The target is an ASCH domain-containing protein from cyanobacteria (Cyanophyceae), and the sequence here may cover just one of its domains. The site is mostly helices and loops, mixing acidic and polar side chains with hydrophobic ones.

Target sequence: MVASNFKKQFAPLIESGQKQQTIRAPRKNRHAIAGETIQIYTGMRTKACTKLIAPDPLCVASLKIKIDGSEVSIEGVFLNELERQRLAIADGFDSYDKLASFFEPRMPFEGVLIAWGEWGPYWTAF

The binder was a 117-residue nanobody, numbered sequentially along its chain rather than by an antibody scheme.

Starting nanobody: QVQLQESGGGLVQAGGSLRLSCAASGSTISDFIVGWYRQAPGKQRELVAVIYKEDGVDADSVKGRFTISRDNAKNTVYLQMDSLRPEDTAVYYCNAFELGPKPKDYWGQGTQVTVSS

Predicted starting complex, target first:
């Protein structure tokens, strides 16, 4: 069981189910993998701590992601411009430019895309 | 239950313009990801533009020539197509994607665009 904390700006999107994924940097303790439950909070370890989803959802995907400027790859597969837009919107941003600005201080970024619920690859070509 | 109806297709000379409309009924689509796709004979359907809220983006294959926009009061999304070329000839489809705990796609029936040289 793995707990994840979210910035307050994402809380309404997570509660509504519009955001069913997150992009995290690597850490010493591992991130959730497919088949594990995820505890999802805002304000962890504060008086304002709130669980955003109950019951705890199941992790359905845990994928390697790399982000560097306009280059994004998931498990080694590069996304085109429209796929990057859909990825960003699924992650709770209004556009790829907004997601890129959020990650800019940590580029080149390598990490994990973690997903729950009835998540799908919103960024793939149709 | 959302129903999408495309309109505005037709025959146009190369270099001309068309504006496609995608009118939605049944529910509002203001919070959906809306896209225009096209499919030429013998080719796969390809995404040519997408809009979410006020942020529209067009594909490289049509870059600078197509502009996606929306009018939420009319529950309608538009594709302004300028500097049309014969290779733009295709059936154009509107797609509205509902984000949420059970994501869902809605598709229109398509409108034909034919660009003559």
């Amino acid at each position: 069981m793995v707990a994840s904390n979210f910035k307050k700006q994402f809380a309404p999107l997570i509660e509504s189910g519009q955001k069913q994924q997150t992009i995290r940097a690597p850490r010493k303790n591992r991130h959730a993998i497919a088949g594990e439950t995820i505890q999802i909070y805002t304000g962890m370890r504060t008086k304002a701590c709130t669980k955003l989803i109950a019951p705890d959802p199941l992790c359905v995907a845990s994928l390697k992601i790399k982000i560097d400027g306009s280059e994004v790859s998931i498990e080694g597969v590069f996304l085109n411009e429209l796929e990057r837009q859909r990825l960003a919107i699924a992650d709770g941003f209004d556009s790829y430019d907004k997601l890129a600005s959020f990650f800019e201080p940590r580029m080149p970024f390598e990490g994990v895309l973690i997903a729950w619920g009835e998540w799908g690859p919103y960024w793939t070509a149709f | 239950q959302v129903q999408l109806q495309e309109s505005g297709g037709g025959l146009v000379q190369a270099g001309g313009s068309l504006r496609l409309s995608c009118a939605a009924s049944g529910s509002t689509i203001s919070d959906f990801i809306v896209g225009w796709y096209r499919q030429a004979p013998g080719k796969q359907r390809e995404l040519v533009a997408v809009i979410y809220k006020e942020d529209g983006v067009d594909a490289d294959s049509v870059k600078g020539r197509f502009t996606i926009s929306r009018d939420n009061a009319k529950n309608t999304v538009y594709l302004q197509m300028d500097s049309l070329r014969p290779e733009d000839t295709a059936v154009y489809y509107c797609n509205a994607f509902e984000l949420g705990p059970k994501p869902k796609d809605y598709w229109g029936q398509g409108t034909q665009v034919t660009v003559s040289s």

Every structure and every effect on binding described here came from computation, not experiment.

With K102P, the binder was expected to bind less tightly. Lys102 in CDR3 had rested against the target's Glu118, and the mutant could not be placed reliably. Proline removes a positive charge beside an acid and constrains the backbone, and either could have mattered.

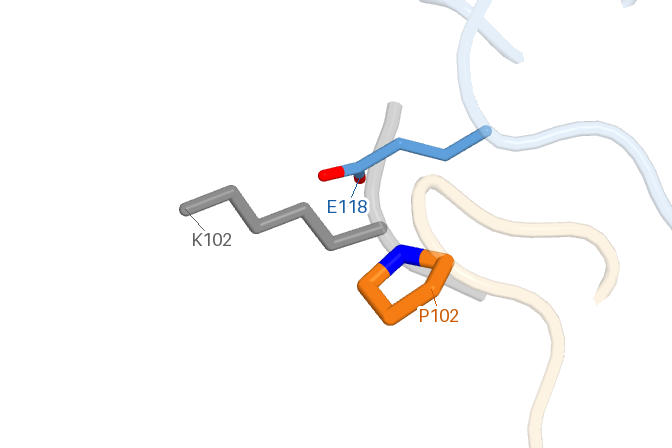
K102P near the target's Glu118, with the old side chain in gray, the new one in orange and target residues in blue. Throughout, dashed lines are the polar contacts of just the one model drawn; the text goes by what most predictions agree on, which may be fewer bonds.

In this binder, I33F sharply reduced predicted binding. Ile33 in CDR1 had made a hydrophobic contact with the target's Ile89, while the phenylalanine mutant had no dependable binding geometry. A rigid ring may have been too bulky there.

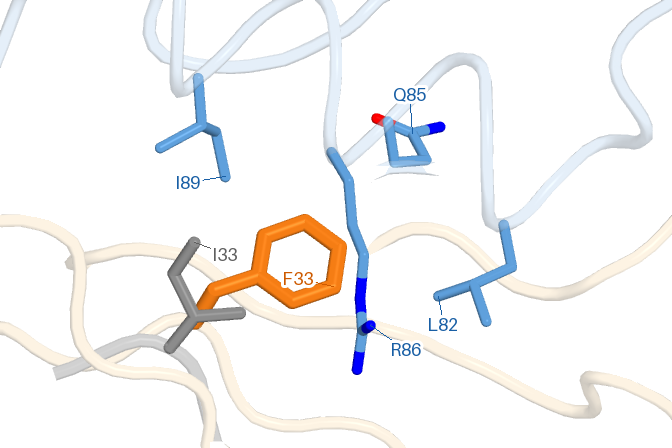
I33F with the target's Leu82, Gln85, Arg86 and Ile89.

V57Q plus D58Q, both in CDR2, came out weaker than the running best in the prediction. Val57 had leaned on the target's Glu81, Leu82 and Gln85, and Asp58 had only grazed Glu81 and Leu82. The mutant's placement was uncertain, and neither swap could be singled out.

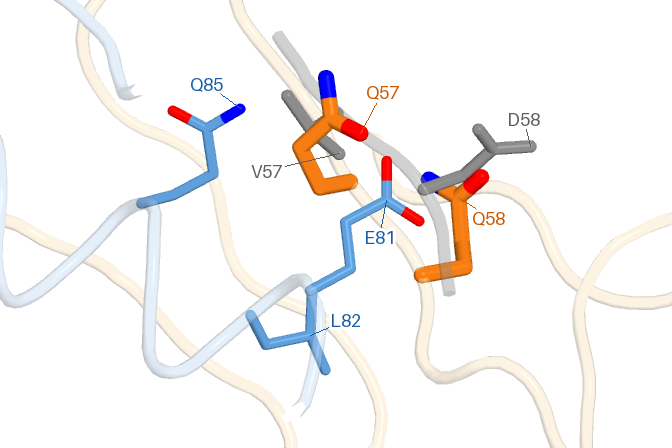
V57Q and D58Q with the target's Glu81, Leu82 and Gln85.

Honestly, the D58N mutant looked like an improvement in the model, and it became the running best. Asn58 brushed the target's Glu81 and Leu82 as lightly as aspartate had. However, the binder's Val50 now reached Leu82, and its framework Lys63 formed a salt bridge with Glu81. Removing a negative charge near that glutamate probably eased repulsion.

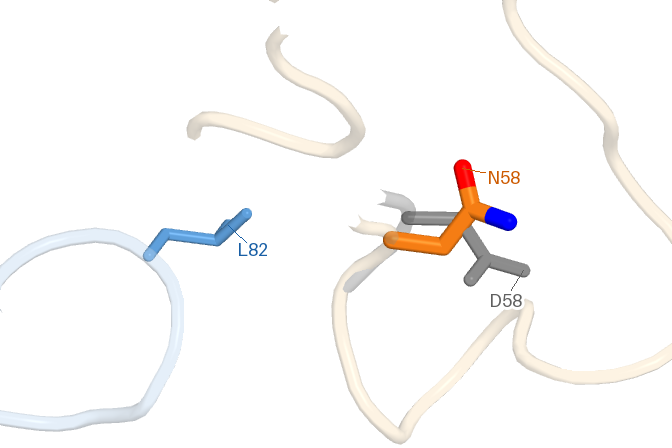
D58N beside the target's Leu82.

Per the model, N58R with P103L probably impaired recognition of the target severely. Asn58 had been peripheral, while Pro103 in CDR3 had sat against the target's Glu118 and Tyr122. No trustworthy complex emerged. Arginine might seem a natural partner for the target's Glu81, but its effect could not be separated from that of losing a proline that may have shaped the loop.

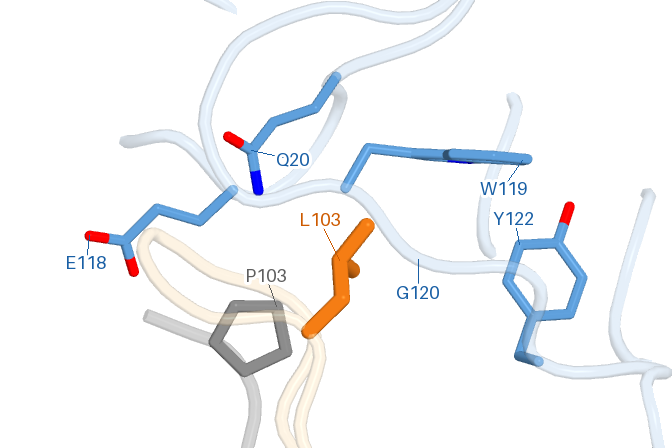
P103L with the target's Gln20, Glu118, Trp119, Gly120 and Tyr122.

With V57A and L99P, the binder was expected to hold on less tightly. Ala57 kept none of valine's steady contacts. In CDR3, Leu99 had touched the target's Gln18, Ile89 and Tyr122, whereas proline reached only Ile89.

The whole binder also shifted. Its Ile33 picked up the target's Gln85 and Arg86, and its Tyr37 traded a hydrogen bond to Arg86 for contact with Leu82. Its Val50 left Gln85, and the Lys63 salt bridge broke. Either swap could have driven the move.

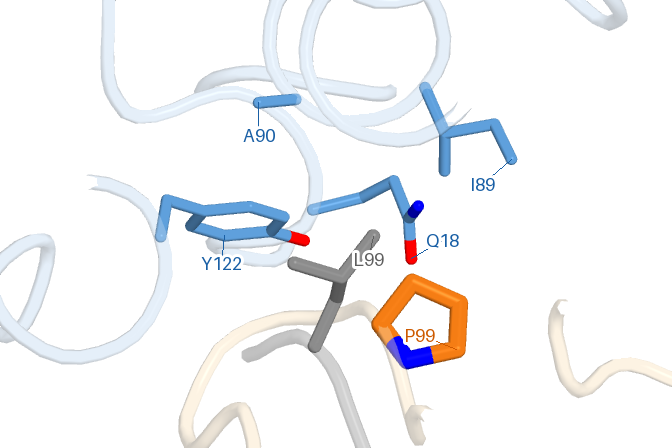
L99P with the target's Gln18, Ile89, Ala90 and Tyr122.

In this binder, P101T cut predicted binding steeply. Pro101 in CDR3 had lain against the target's Gly17, and the threonine mutant found no convincing fit. Perhaps a small, polar, branched side chain covered this spot less well than a ring did.

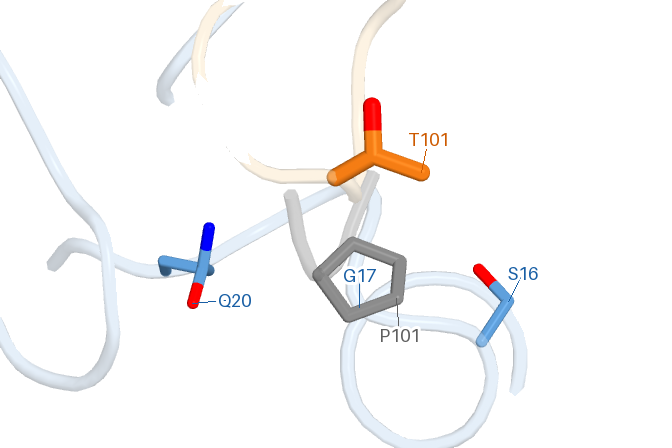
P101T, laid onto the earlier design's pose, with the target's Ser16, Gly17 and Gln20.

Y52W plus P101W was computed to be stronger than the running best, and both swaps were carried forward. In CDR2, Trp52 kept tyrosine's contacts with the target's Ile89 and Asp94, and touched Gln18 without the former hydrogen bond. Where proline had met only Gly17, Trp101 spread across the target's Ser16, Gly17, Gln20, Ile53 and Trp116 and hydrogen-bonded to the backbone of Glu15.

Elsewhere, the binder's Leu99 gained the target's Trp119, its Val50 lost Leu82 and Gln85, and its Lys53 lost a salt bridge to Asp94. Trp101's broad ring and NH donor offered the likeliest explanation for the gain, though that swap was never tested alone.

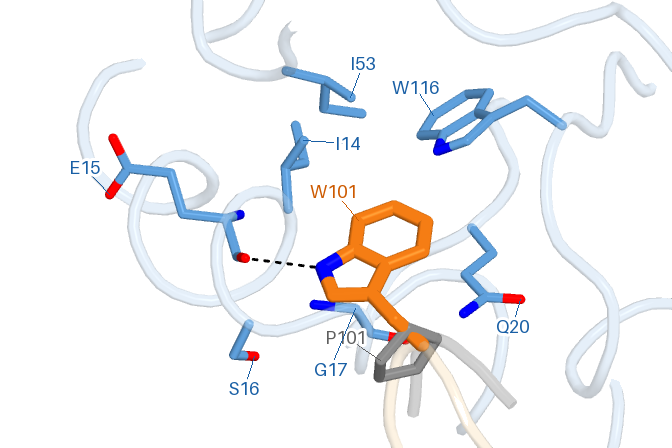
P101W with the target's Ile14, Glu15, Ser16, Gly17, Gln20, Ile53 and Trp116.

Honestly, the N58Y mutant looked like a step backward for predicted binding. Asn58 had skimmed the target's Glu81 and Leu82, and tyrosine skimmed only Leu82. The larger side chain found no new partner in this setting, but such faint contacts explained little.

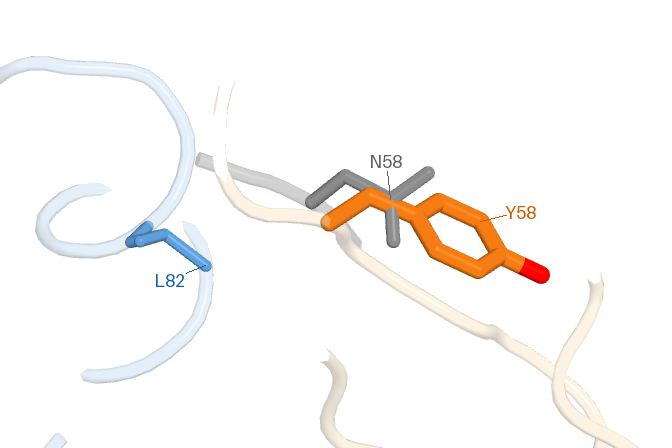
N58Y beside the target's Leu82.

Per the model, I33Y, D55F and P103L together probably did major harm to recognition. Ile33 had been nestled against the target's Ile89, Trp119 and Phe126, Asp55 in CDR2 had touched Ser95, and Pro103 by then had no stable partner. The mutant could not be positioned with confidence. A ring at 33 echoed I33F, but the other swaps may have contributed.

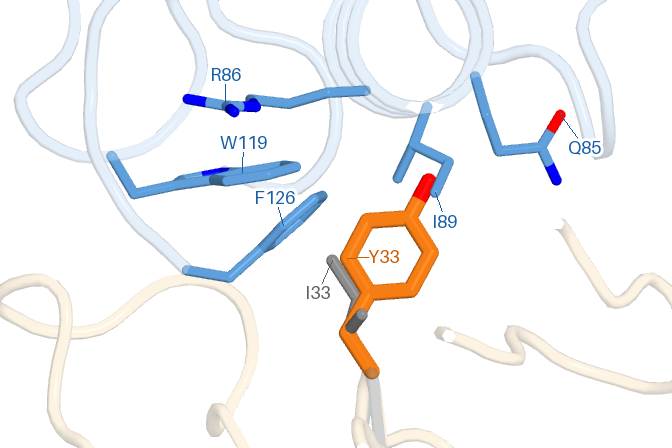
I33Y, laid onto the earlier design's pose, with the target's Gln85, Arg86, Ile89, Trp119 and Phe126.

With D55S, the binder was expected to bind more tightly, making this the running best. Ser55 kept aspartate's contact with the target's Ser95 and added hydrogen bonding to Gln85, including through the backbone. A small hydroxyl seemed to suit this polar spot, and shedding a negative charge near the target's Asp94 may also have helped.

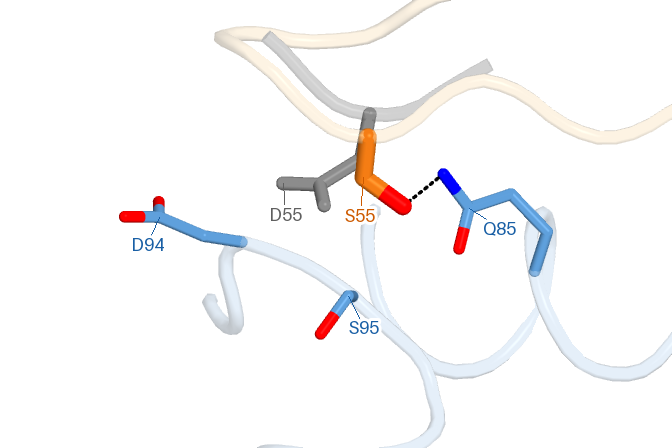
D55S with the target's Gln85, Asp94 and Ser95.

In this binder, V57A, N58Y and L99M together boosted predicted binding, and all three were kept. Ala57 gave up valine's contact with the target's Leu82 but retained Glu81 and Gln85. Tyr58 formed a backbone hydrogen bond to Glu81, which asparagine had only grazed. Met99 touched Gln18, as leucine had, and also reached Ile89. The binder's Lys63 settled against Glu81, while its Ser55 lost the backbone bond to Gln85.

Both V57A and N58Y had appeared in losing mutants, so context evidently mattered. The smaller alanine may have let the neighboring backbone approach Glu81, or flexible methionine may have supplied the gain.

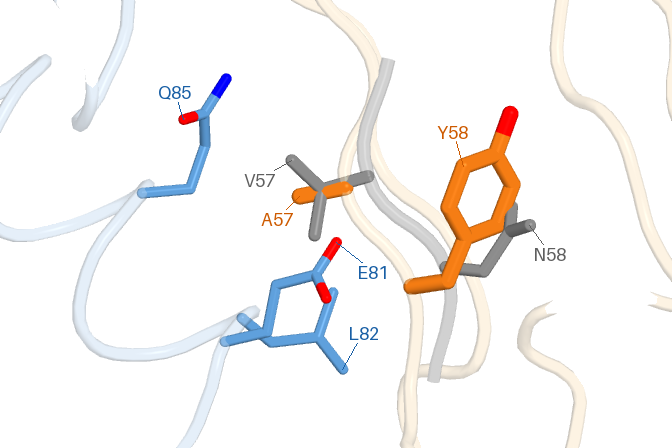
V57A and N58Y with the target's Glu81, Leu82 and Gln85.

Against the running best, G100D was predicted to be weaker. Gly100 in CDR3 had made a backbone hydrogen bond to the target's Gln20, and Asp100 preserved it, so the contacts did not explain the drop. The loop may have needed glycine's flexibility, or the charge may have been unwelcome.

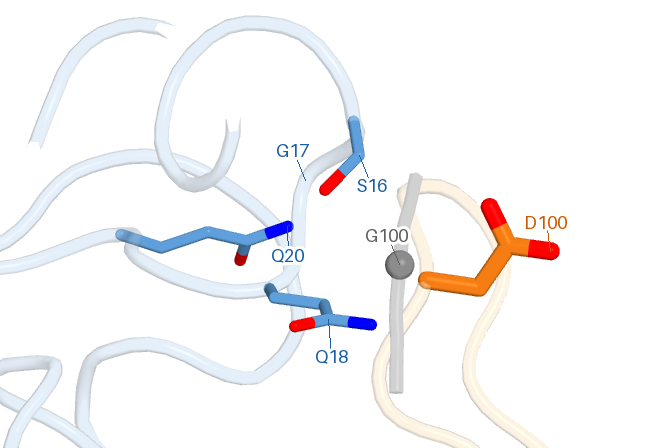
G100D with the target's Ser16, Gly17, Gln18 and Gln20.

The G100E mutant also looked like a step backward in the model. Glu100 lost the bond to the target's Gln20 and only brushed Ser16, Gly17, Gln20 and Trp119. New contacts from the binder's Ile33 and Phe97 to the target's Phe126 did not compensate. Since both substitutions here were acidic, size and charge remained equally plausible causes.

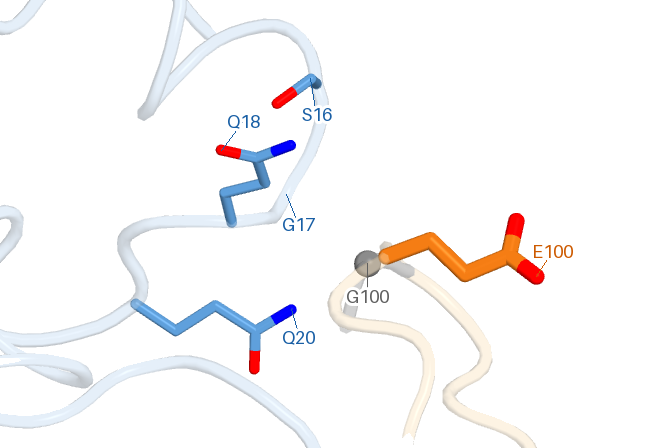
G100E with the target's Ser16, Gly17, Gln18 and Gln20.

Per the model, F97G probably weakened recognition drastically. Phe97 in CDR3 had pressed against the target's Tyr122 and Trp123, and without it no reliable arrangement appeared. Glycine presumably left that aromatic patch uncovered and may have loosened the loop.

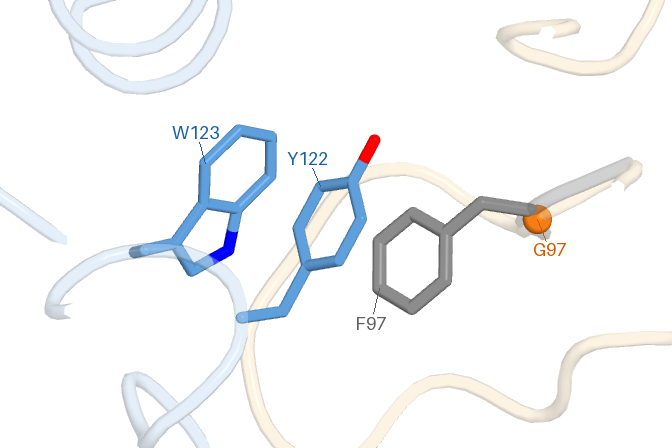
F97G, laid onto the earlier design's pose, with the target's Tyr122 and Trp123.

The best design overall carried Y52W, D55S, V57A, D58Y, L99M and P101W. It was predicted to bind far better than the starting nanobody, with a confidently modelled interface.

Final nanobody: QVQLQESGGGLVQAGGSLRLSCAASGSTISDFIVGWYRQAPGKQRELVAVIWKESGAYADSVKGRFTISRDNAKNTVYLQMDSLRPEDTAVYYCNAFEMGWKPKDYWGQGTQVTVSS

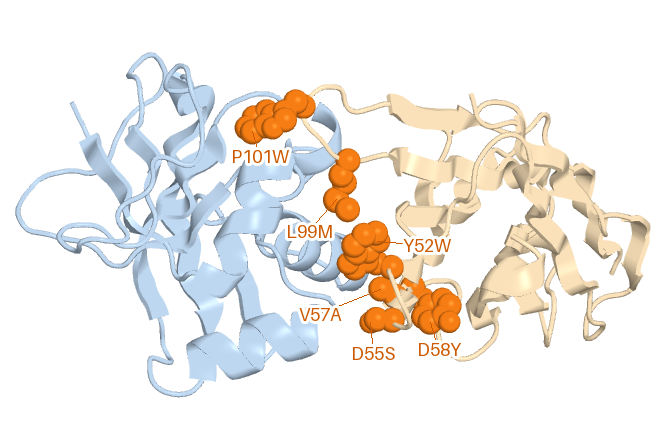
The final complex, with the target in pale blue, the binder in pale orange and side chains that differ from the start as orange spheres.

For this target, the predictions favored a CDR3 with an aromatic Phe97 against the target's Tyr122 and Trp123, a flexible hydrophobic Met99 reaching Gln18 and Ile89, and Gly100 bonding to Gln20. Next to these, a broad Trp101 covered the surface around the target's Gly17, Ile53 and Trp116. The binder's branched Ile33 and aromatic Trp52 also met the target's Ile89.

Along the target's helix from Glu81 to Gln85, the predictions favored neutral CDR2 residues: a small polar Ser55 for Gln85, and Ala57 with Tyr58, whose benefit appeared only in combination with Met99. The binder's Leu47 and Val50 covered the target's Leu82, while its Lys63 supplied a positive partner for Glu81. The predictions disfavored aromatic rings at binder position 33, acids at 55, 58 and 100, glycine at 97, threonine at 101 and proline at 102.